# Mutating a nanobody against a Selenomonas relaxase domain protein

The target was a relaxase/mobilization nuclease domain protein from Selenomonas, possibly a single domain of the full protein.

Target sequence: MSIFSVENDRTGNSTYTLFEKILYVKKAYATSYDLMYGANVSITNTFDEMMMVKENAGQEEGKGYFHYVLSPEEADDCSVAQMYAVGCKVAEMIGCFEGHYQVLMTVHRDTPHIHAHFIANNIDDMTGLRMNLNRSRLMMLKQRVNEILQQEGVSLIRGFS

The binder was a 123-residue nanobody (VHH), starting from: AVQLQASGGGFVQPGGSLRLSCAASGFTISTAFMGWFRQAPGKEREFVSAISWSSSNTYYADSVKGRFTISRDNSKNTVYLQMNSLRAEDTATYYCAAIVTDPRNPGTVYGYWGQGTQVTVSS

A model of the two together, with the target as the first chain:
């Protein structure tokens, strides 16, 4: 089964770790420019653009972003190109899930298991309202990911086991 | 070879000031996001401040806003952290870091960390 996980660092993804997280997902030994995608955000100025949205909304404190990882089932033999295509669609979906959000997607191939990272601003860039990812919303998000995986011929993620 | 050399740490009394420097070699800071982080003994590393390649965009942790100022001098390829009104809780090893973009492949980045410089504020 494919895995779609929500990752939290030691701070619970506070705004204070956003710079470091962007550095991590863009690391040159794991990804490259042609394996990155920005929904509602440039891939070159991601940190600055995300912080500008937060500053304009007065929403700089506390939890600052969501970090997702999509790992296809290895038996699917997902190519780098297929992972990128799926990643772009998932990033666009996250970017319009119950609002309008900036999302950086990077495909990583530095381990035996190809995977995609998603860093999403939690502040709606049109309304300035904060997204709260409760269990119901996470279930709906995973269902939307599965719709994309099914369309792309990738193994579905399991529910909430 | 890319290097970041942080310096300017030392011992200071509460209420005092220090200026940290991060001298870069092997890349030009005018195309990089530059940041300062700190780590106290037994604690996780935490964000302090960042400056974008446009110096009009600076960022600060709440704990340092109004007391610390990040700046850069592109002619010296150096980023500074002016630390005023220092407190005991500012005692930490301070690290500079860079996200360096490839001009021909601008989404591709190299992440670099400098060696730390110790700041000690006696309570």
């Amino acid at each position: 089964m494919s895995i779609f996980s929500v990752e939290n660092d030691r701070t619970g993804n506070s705004t204070y770790t956003l710079f470091e997280k962007i550095l991590y997902v863009k690391k040159a030994y794991a990804t490259s420019y042609d394996l990155m995608y920005g929904a509602n955000v440039s891939i070159t100025n991601t940190f600055d653009e995300m912080m500008m949205v937060k500053e304009n909304a007065g929403q700089e404190e506390g939890k600052g972003y969501f970090h997702y990882v999509l790992s296809p089932e290895e038996a699917d033999d997902c190519s780098v190109a297929q992972m990128y295509a799926v990643g772009c669609k998932v990033a666009e979906m996250i970017g319009c899930f119950e609002g309008h959000y900036q999302v950086l997607m990077t495909v990583h191939r530095d381990t035996p298991h190809i995977h995609a990272h998603f860093i999403a601003n939690n502040i709606d860039d049109m309304t300035g309202l904060r997204m709260n990812l409760n269990r119901s919303r996470l279930m709906m998000l995973k269902q939307r990911v599965n719709e994309i995986l099914q369309q792309e011929g990738v193994s579905l993620i399991r529910g909430f086991s | 070879a890319v290097q970041l050399q942080a310096s300017g740490g030392g011992f200071v009394q509460p209420g005092g000031s220090l200026r940290l420097s991060c001298a870069a070699s092997g890349f030009t800071i005018s195309t990089a996001f530059m940041g300062w982080f700190r780590q106290a003994p037994g604690k996780e590393r935490e964000f302090v401040s960042a400056i974008s390649w446009s110096s009009s965009n600076t960022y600060y942790a709440d704990s340092v806003k109004g007391r610390f100022t990040i700046s850069r001098d592109n002619s010296k390829n150096t980023v500074y952290l002016q630390m005023n009104s220092l407190r005991a809780e500012d005692t930490a090893t301070y690290y500079c870091a860079a996200i360096v973009t490839d001009p021909r492949n601008p989404g591709t980045v190299y992440g670099y960390w400098g060696q730390g410089t110790q700041v000690t504020v006696s309570s």

Numbering is sequential along each chain and follows no antibody scheme. The target's site included one helical stretch with Y16, F19, E20, I22, L23 and K26, another with F47, D48, M51, M52 and E55, and loop residues such as R10, A28, Y33, T44 and N45. All structures and binding outcomes here were computed, with no experiment behind them.

Each trial mutated the best design so far, called the working design, and was compared with it.

## Trial 1: Y59I

Checked in silico, Y59I looked like a downgrade. In CDR2, the binder's Y59 had rested against target F47, D48, M51 and E55 and hydrogen-bonded to both the side chain and backbone of D48. The variant could not be placed reliably on the target. Isoleucine is hydrophobic but has neither tyrosine's reach nor its hydroxyl, which may explain the loss.

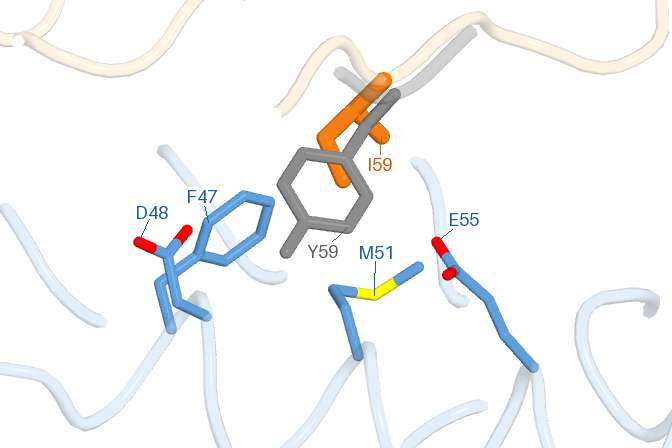
Y59I beside target F47, D48, M51 and E55, with the old side chain in gray, the new one in orange and target residues in blue. In every panel, a dashed line is a polar contact in that particular model; the discussion ignores those that don't recur across predictions.

## Trial 2: Y59V + N105K + T108Q

Y59V + N105K + T108Q was predicted to reduce affinity. The binder's N105 had only grazed target Y33, and its T108 had been at the fringe of target A28, S32, Y33 and M36. That made the loss of the well-connected tyrosine the natural suspect, but with three mutations and no dependable structure, the cause stayed open.

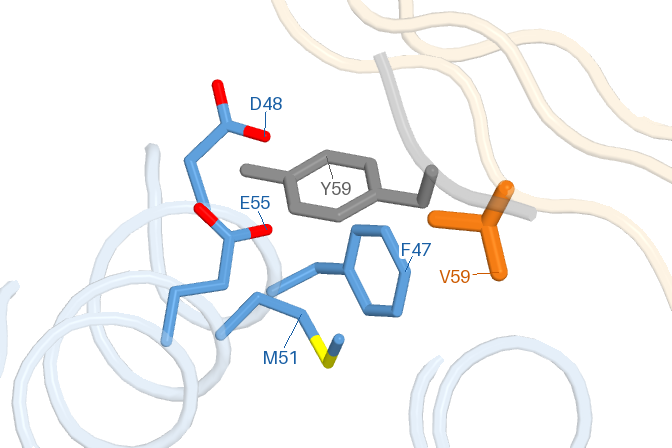
Y59V with target F47, D48, M51 and E55.

## Trial 3: Y59N

With Y59N in place, the modelled binder held the target much more loosely, and no convincing complex emerged. Asparagine can form hydrogen bonds, but it was probably too short and polar to replace a ring lying against target F47 and M51.

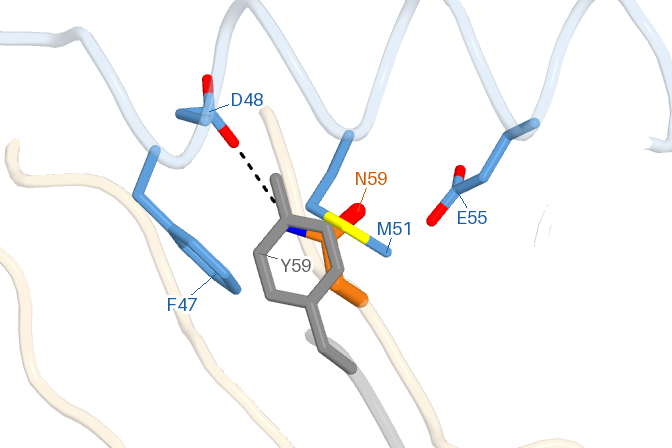
Y59N near target F47, D48, M51 and E55.

## Trial 4: G35N

With G35N, the binder was predicted to rank far below the working design. G35, in CDR1, had made only glancing contact with target F19. The variant's placement was uncertain, but a polar side chain may have been hard to accommodate where there had been none, close to a hydrophobic ring.

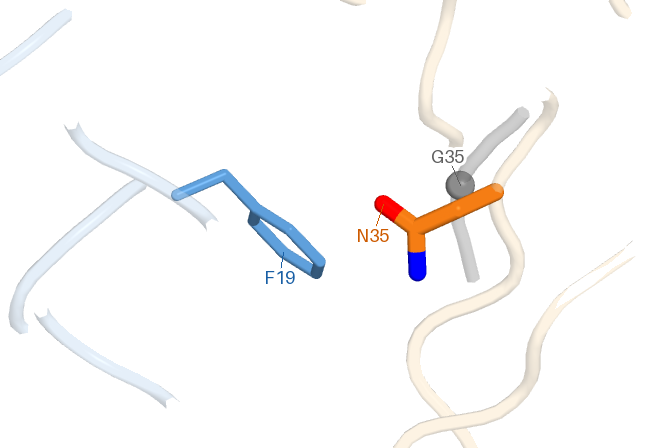
G35N next to target F19.

## Trial 5: I29L + I99L + V109S

The model suggested that I29L + I99L + V109S left affinity much higher than before, and this variant replaced the starting sequence as the working design.

Binder position 29, in CDR1, had no consistent target contact either way. In CDR3, I99 had touched target F19 and L23, while L99 also reached I22 and K26. Leucine branches farther from the backbone, which may have fitted this helix better. The binder's V109 had leaned on target K26 and shared a backbone hydrogen bond with A28, whereas S109 hydrogen-bonded to K26.

Elsewhere, binder A97 gained packing against target L23, and binder P106 and G107 gained backbone hydrogen bonds to target T44, while binder A61 lost contact with target Y16. CDR3 seemed to have settled differently, though this trial alone could not divide the credit.

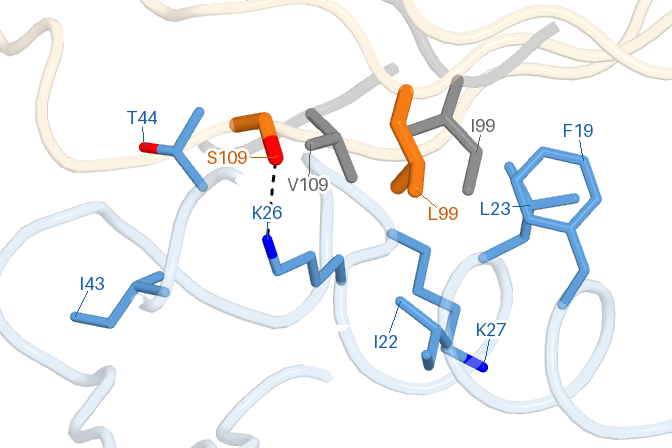
I99L and V109S among target F19, I22, L23, K26, K27, I43 and T44.

## Trial 6: A98F

The complex bearing A98F was expected to be far looser than that of the new working design. The binder's A98, near the start of CDR3, had only brushed target L23. No reliable binding arrangement was found, so crowding of the loop's base by the large ring was only a plausible guess.

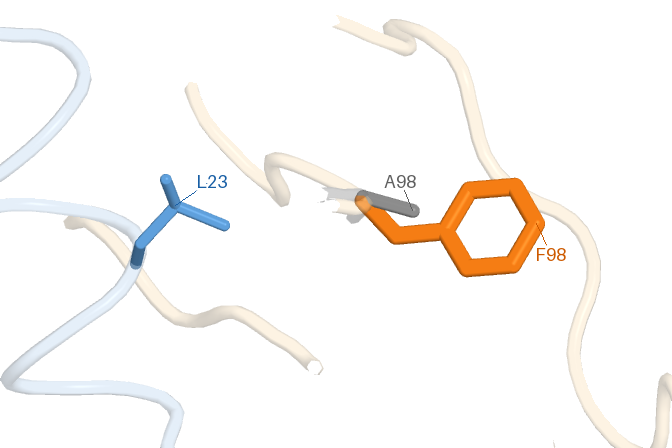
A98F laid onto the earlier design's pose, beside target L23.

## Trial 7: W53A + N105Y + P106N

Computationally, W53A + N105Y + P106N looked like a step down. In CDR2, W53 had packed against target T44, and alanine kept no stable contact. In CDR3, Y105 lay against target Y33 as N105 had, but N106 scarcely reached target T44, where P106 had made a backbone hydrogen bond.

Binder T108 also lost its backbone bond to T44 while gaining contact with target M36 and I43, and binder F47 left target Y16. A weaker hold around T44 could explain the result, though no single mutation could be blamed.

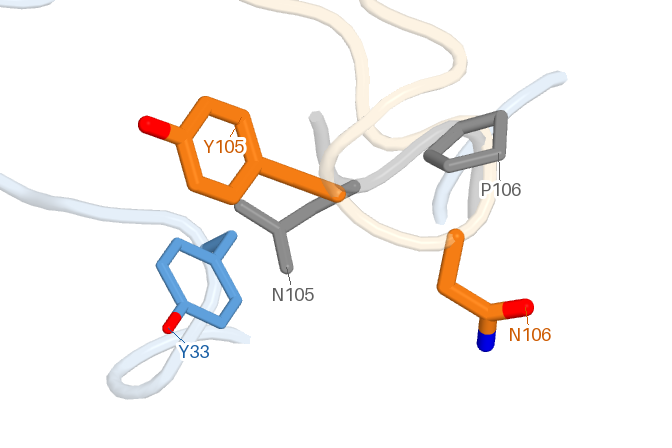
N105Y and P106N with target Y33.

## Trial 8: Y59K

Compared with the working design, Y59K was predicted to reduce affinity sharply. The lysine formed salt bridges with target E55 and E60 but gave up tyrosine's packing against target F47 and M51 and its hydrogen bond to D48. Binder N57, P106 and F47 also lost their respective contacts with target D48, T44 and Y16. The new charge pairs, even with added contacts from binder T108 and S109, apparently could not make up for those losses.

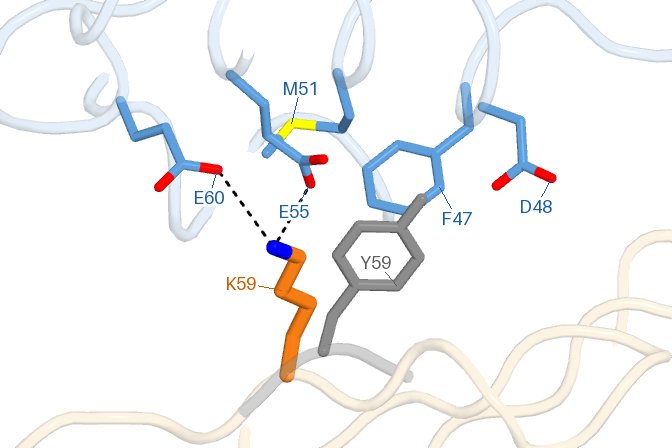
Y59K with target F47, D48, M51, E55 and E60.

## Trial 9: S109V

Once S109V restored the original valine, the binder was computed to bind far more loosely. Valine packed against target T44 but could not make serine's hydrogen bond to target K26, and the backbone bonds from binder P106 and T108 to T44 disappeared.

This reversal isolated one mutation from trial 5 and showed that S109 mattered in this background. A small polar side chain probably let the loop lie where its backbone could pair with the target.

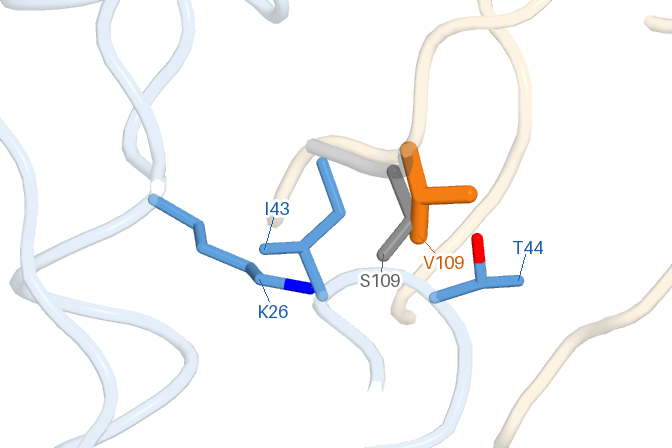
S109V beside target K26, I43 and T44.

## Trial 10: F33S

With F33S, the binder ranked below the working design in the prediction. In CDR1, F33 had spanned target F19, F47 and D48, linking both helical stretches, while serine kept only F19. Binder N57 and Y59 also lost their hydrogen bonds to target D48, suggesting that the ring helped seat CDR2.

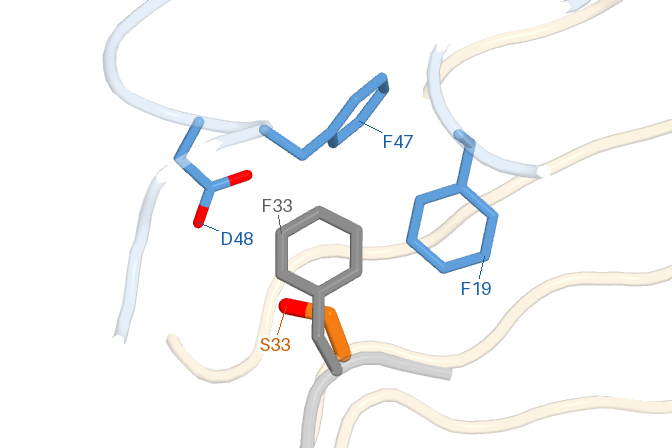
F33S with target F19, F47 and D48.

## Trial 11: Y59N + D102N + G111Y

According to the model, Y59N + D102N + G111Y left affinity much lower, and the complex could not be modelled with confidence. Y59N, which removed the ring facing target F47 and M51, had already fared badly alone in the starting design. In CDR3, D102 had hardly touched target Y33, but G111 had shared a backbone hydrogen bond with target K26 that a bulky tyrosine might disturb. The separate effects were unresolved.

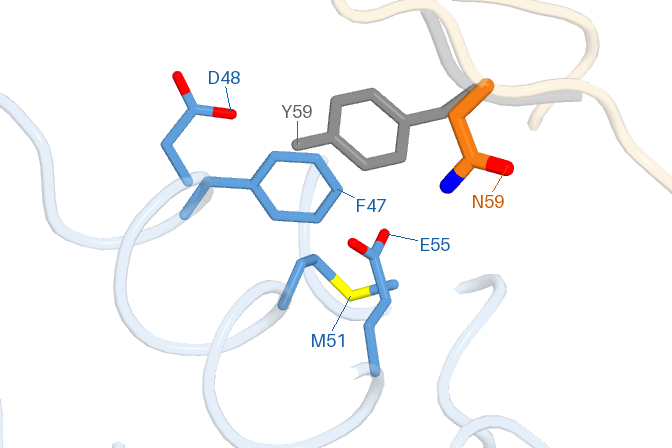
Y59N laid onto the earlier design's pose, near target F47, D48, M51 and E55.

## Trial 12: Y59F + L99G + G107P

The complex with Y59F + L99G + G107P was predicted to be far looser, and its geometry was uncertain. Y59F removed the hydroxyl available to target D48, and L99G deleted the side chain covering target F19, I22, L23 and K26. G107P constrained a backbone that had bonded to target T44. Any of these could have hurt, so this was no clean test of phenylalanine at binder position 59.

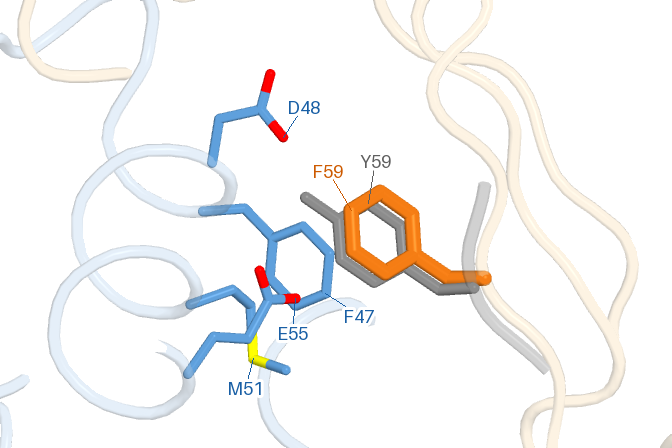
Y59F laid onto the earlier design's pose, with target F47, D48, M51 and E55.

## Trial 13: F33Y

Checked in silico, F33Y looked like a major downgrade. Tyrosine kept phenylalanine's contacts with target F19, F47 and D48 and added a hydrogen bond to D48, so the contacts did not explain the outcome. One possibility was that burying the hydroxyl cost more than its bond returned.

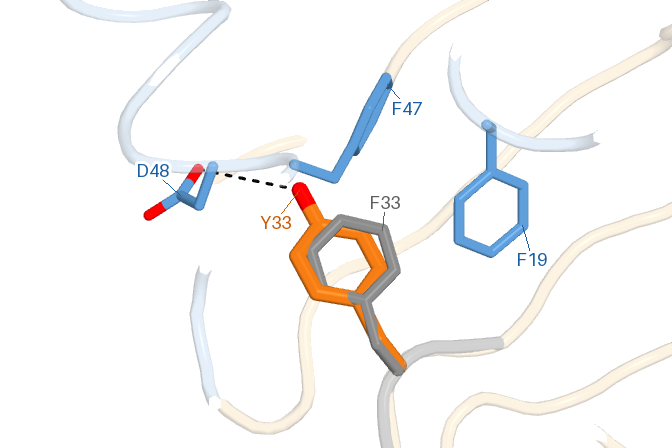
F33Y beside target F19, F47 and D48.

## Trial 14: S52H

S52H was predicted to cut affinity substantially. In CDR2, S52 had only skimmed target D48, whereas histidine packed against it. The added contact did not itself explain the loss, although the larger ring may have crowded an aspartate already bonded to binder N57 and Y59.

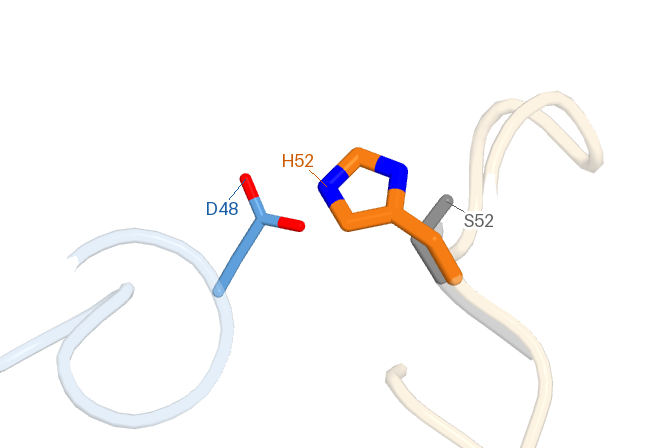
S52H next to target D48.

## Trial 15: Y59A

Carrying Y59A, the binder was expected to hold the target far more loosely, and it found no well-defined position. A methyl group could hardly replace tyrosine's packing against target F47 and M51, and it offered no hydrogen bond to D48. This fitted the other substitutions at binder position 59.

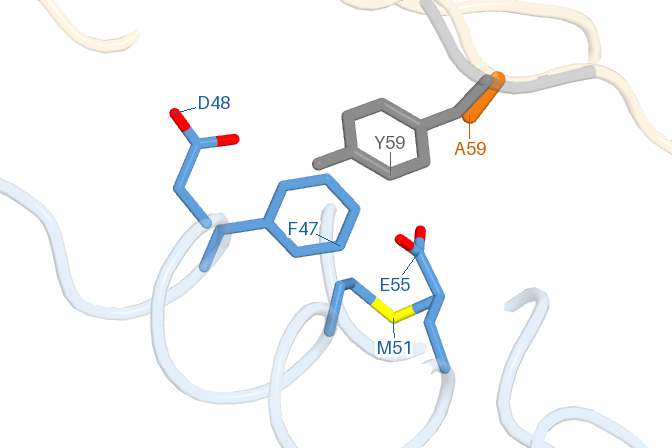
Y59A with target F47, D48, M51 and E55.

## Trial 16: N57R

With N57R, the binder was predicted to rank above the working design, and the mutation was kept. In CDR2, N57 had hydrogen-bonded to target D48. Arginine packed against target D48 and M52 and formed salt bridges with D48 and E55. Its length and positive charge appeared to suit this acidic helix face, and unlike Y59K, it added charge while leaving the tyrosine in place.

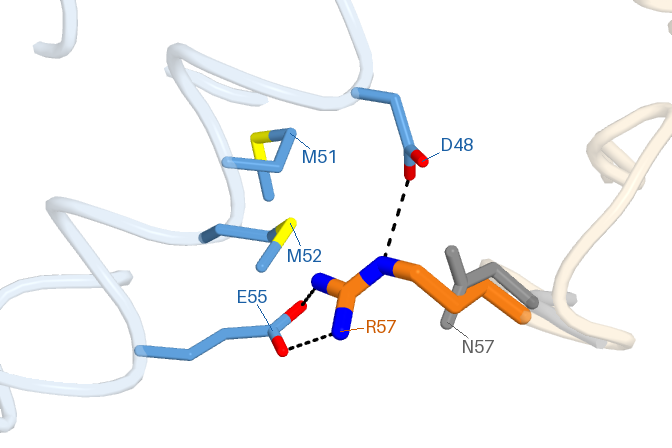
N57R with target D48, M51, M52 and E55.

## The final design and what the target wants

The best design carried I29L + N57R + I99L + V109S and was predicted to bind far better than the starting nanobody.

Final sequence: AVQLQASGGGFVQPGGSLRLSCAASGFTLSTAFMGWFRQAPGKEREFVSAISWSSSRTYYADSVKGRFTISRDNSKNTVYLQMNSLRAEDTATYYCAALVTDPRNPGTSYGYWGQGTQVTVSS

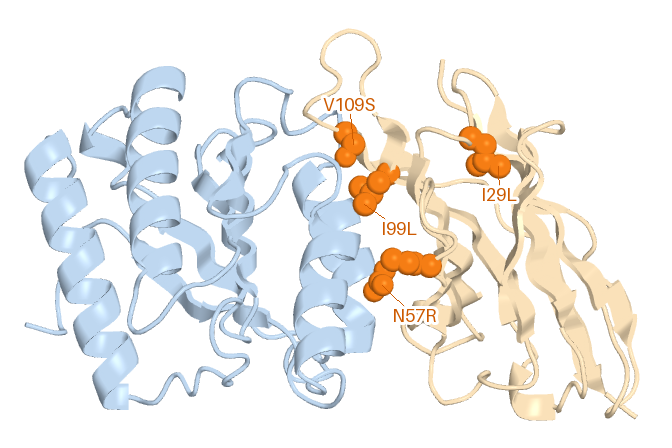
The whole final complex, with the target in pale blue, the binder in pale orange and the side chains that differ from the start as orange spheres.

Around target D48, the predictions favored aromatic packing with positive charge beside it. That meant tyrosine at binder position 59, a long basic arginine at 57, and phenylalanine at 33 reaching across to target F19.

In CDR3, they favored a small hydrogen-bonding serine at 109 and a backbone able to pair with target T44 and K26. Hydrophobic leucine at binder position 99 covered target F19, I22 and L23, though it was never tested alone. The framework also contributed contacts that no trial probed directly: binder F37, F47 and W113 lay along the target helix from Y16 to L23, and binder E44 and R45 formed salt bridges with target R10 and E20, respectively.

The predictions argued against replacing the binder's Y59, shrinking F33 or giving it a hydroxyl, returning S109 to valine, and putting larger residues at G35, S52 or A98. An extra hydrogen bond or salt bridge did not guarantee better predicted binding, and the salt bridges that helped came with the existing aromatic packing intact.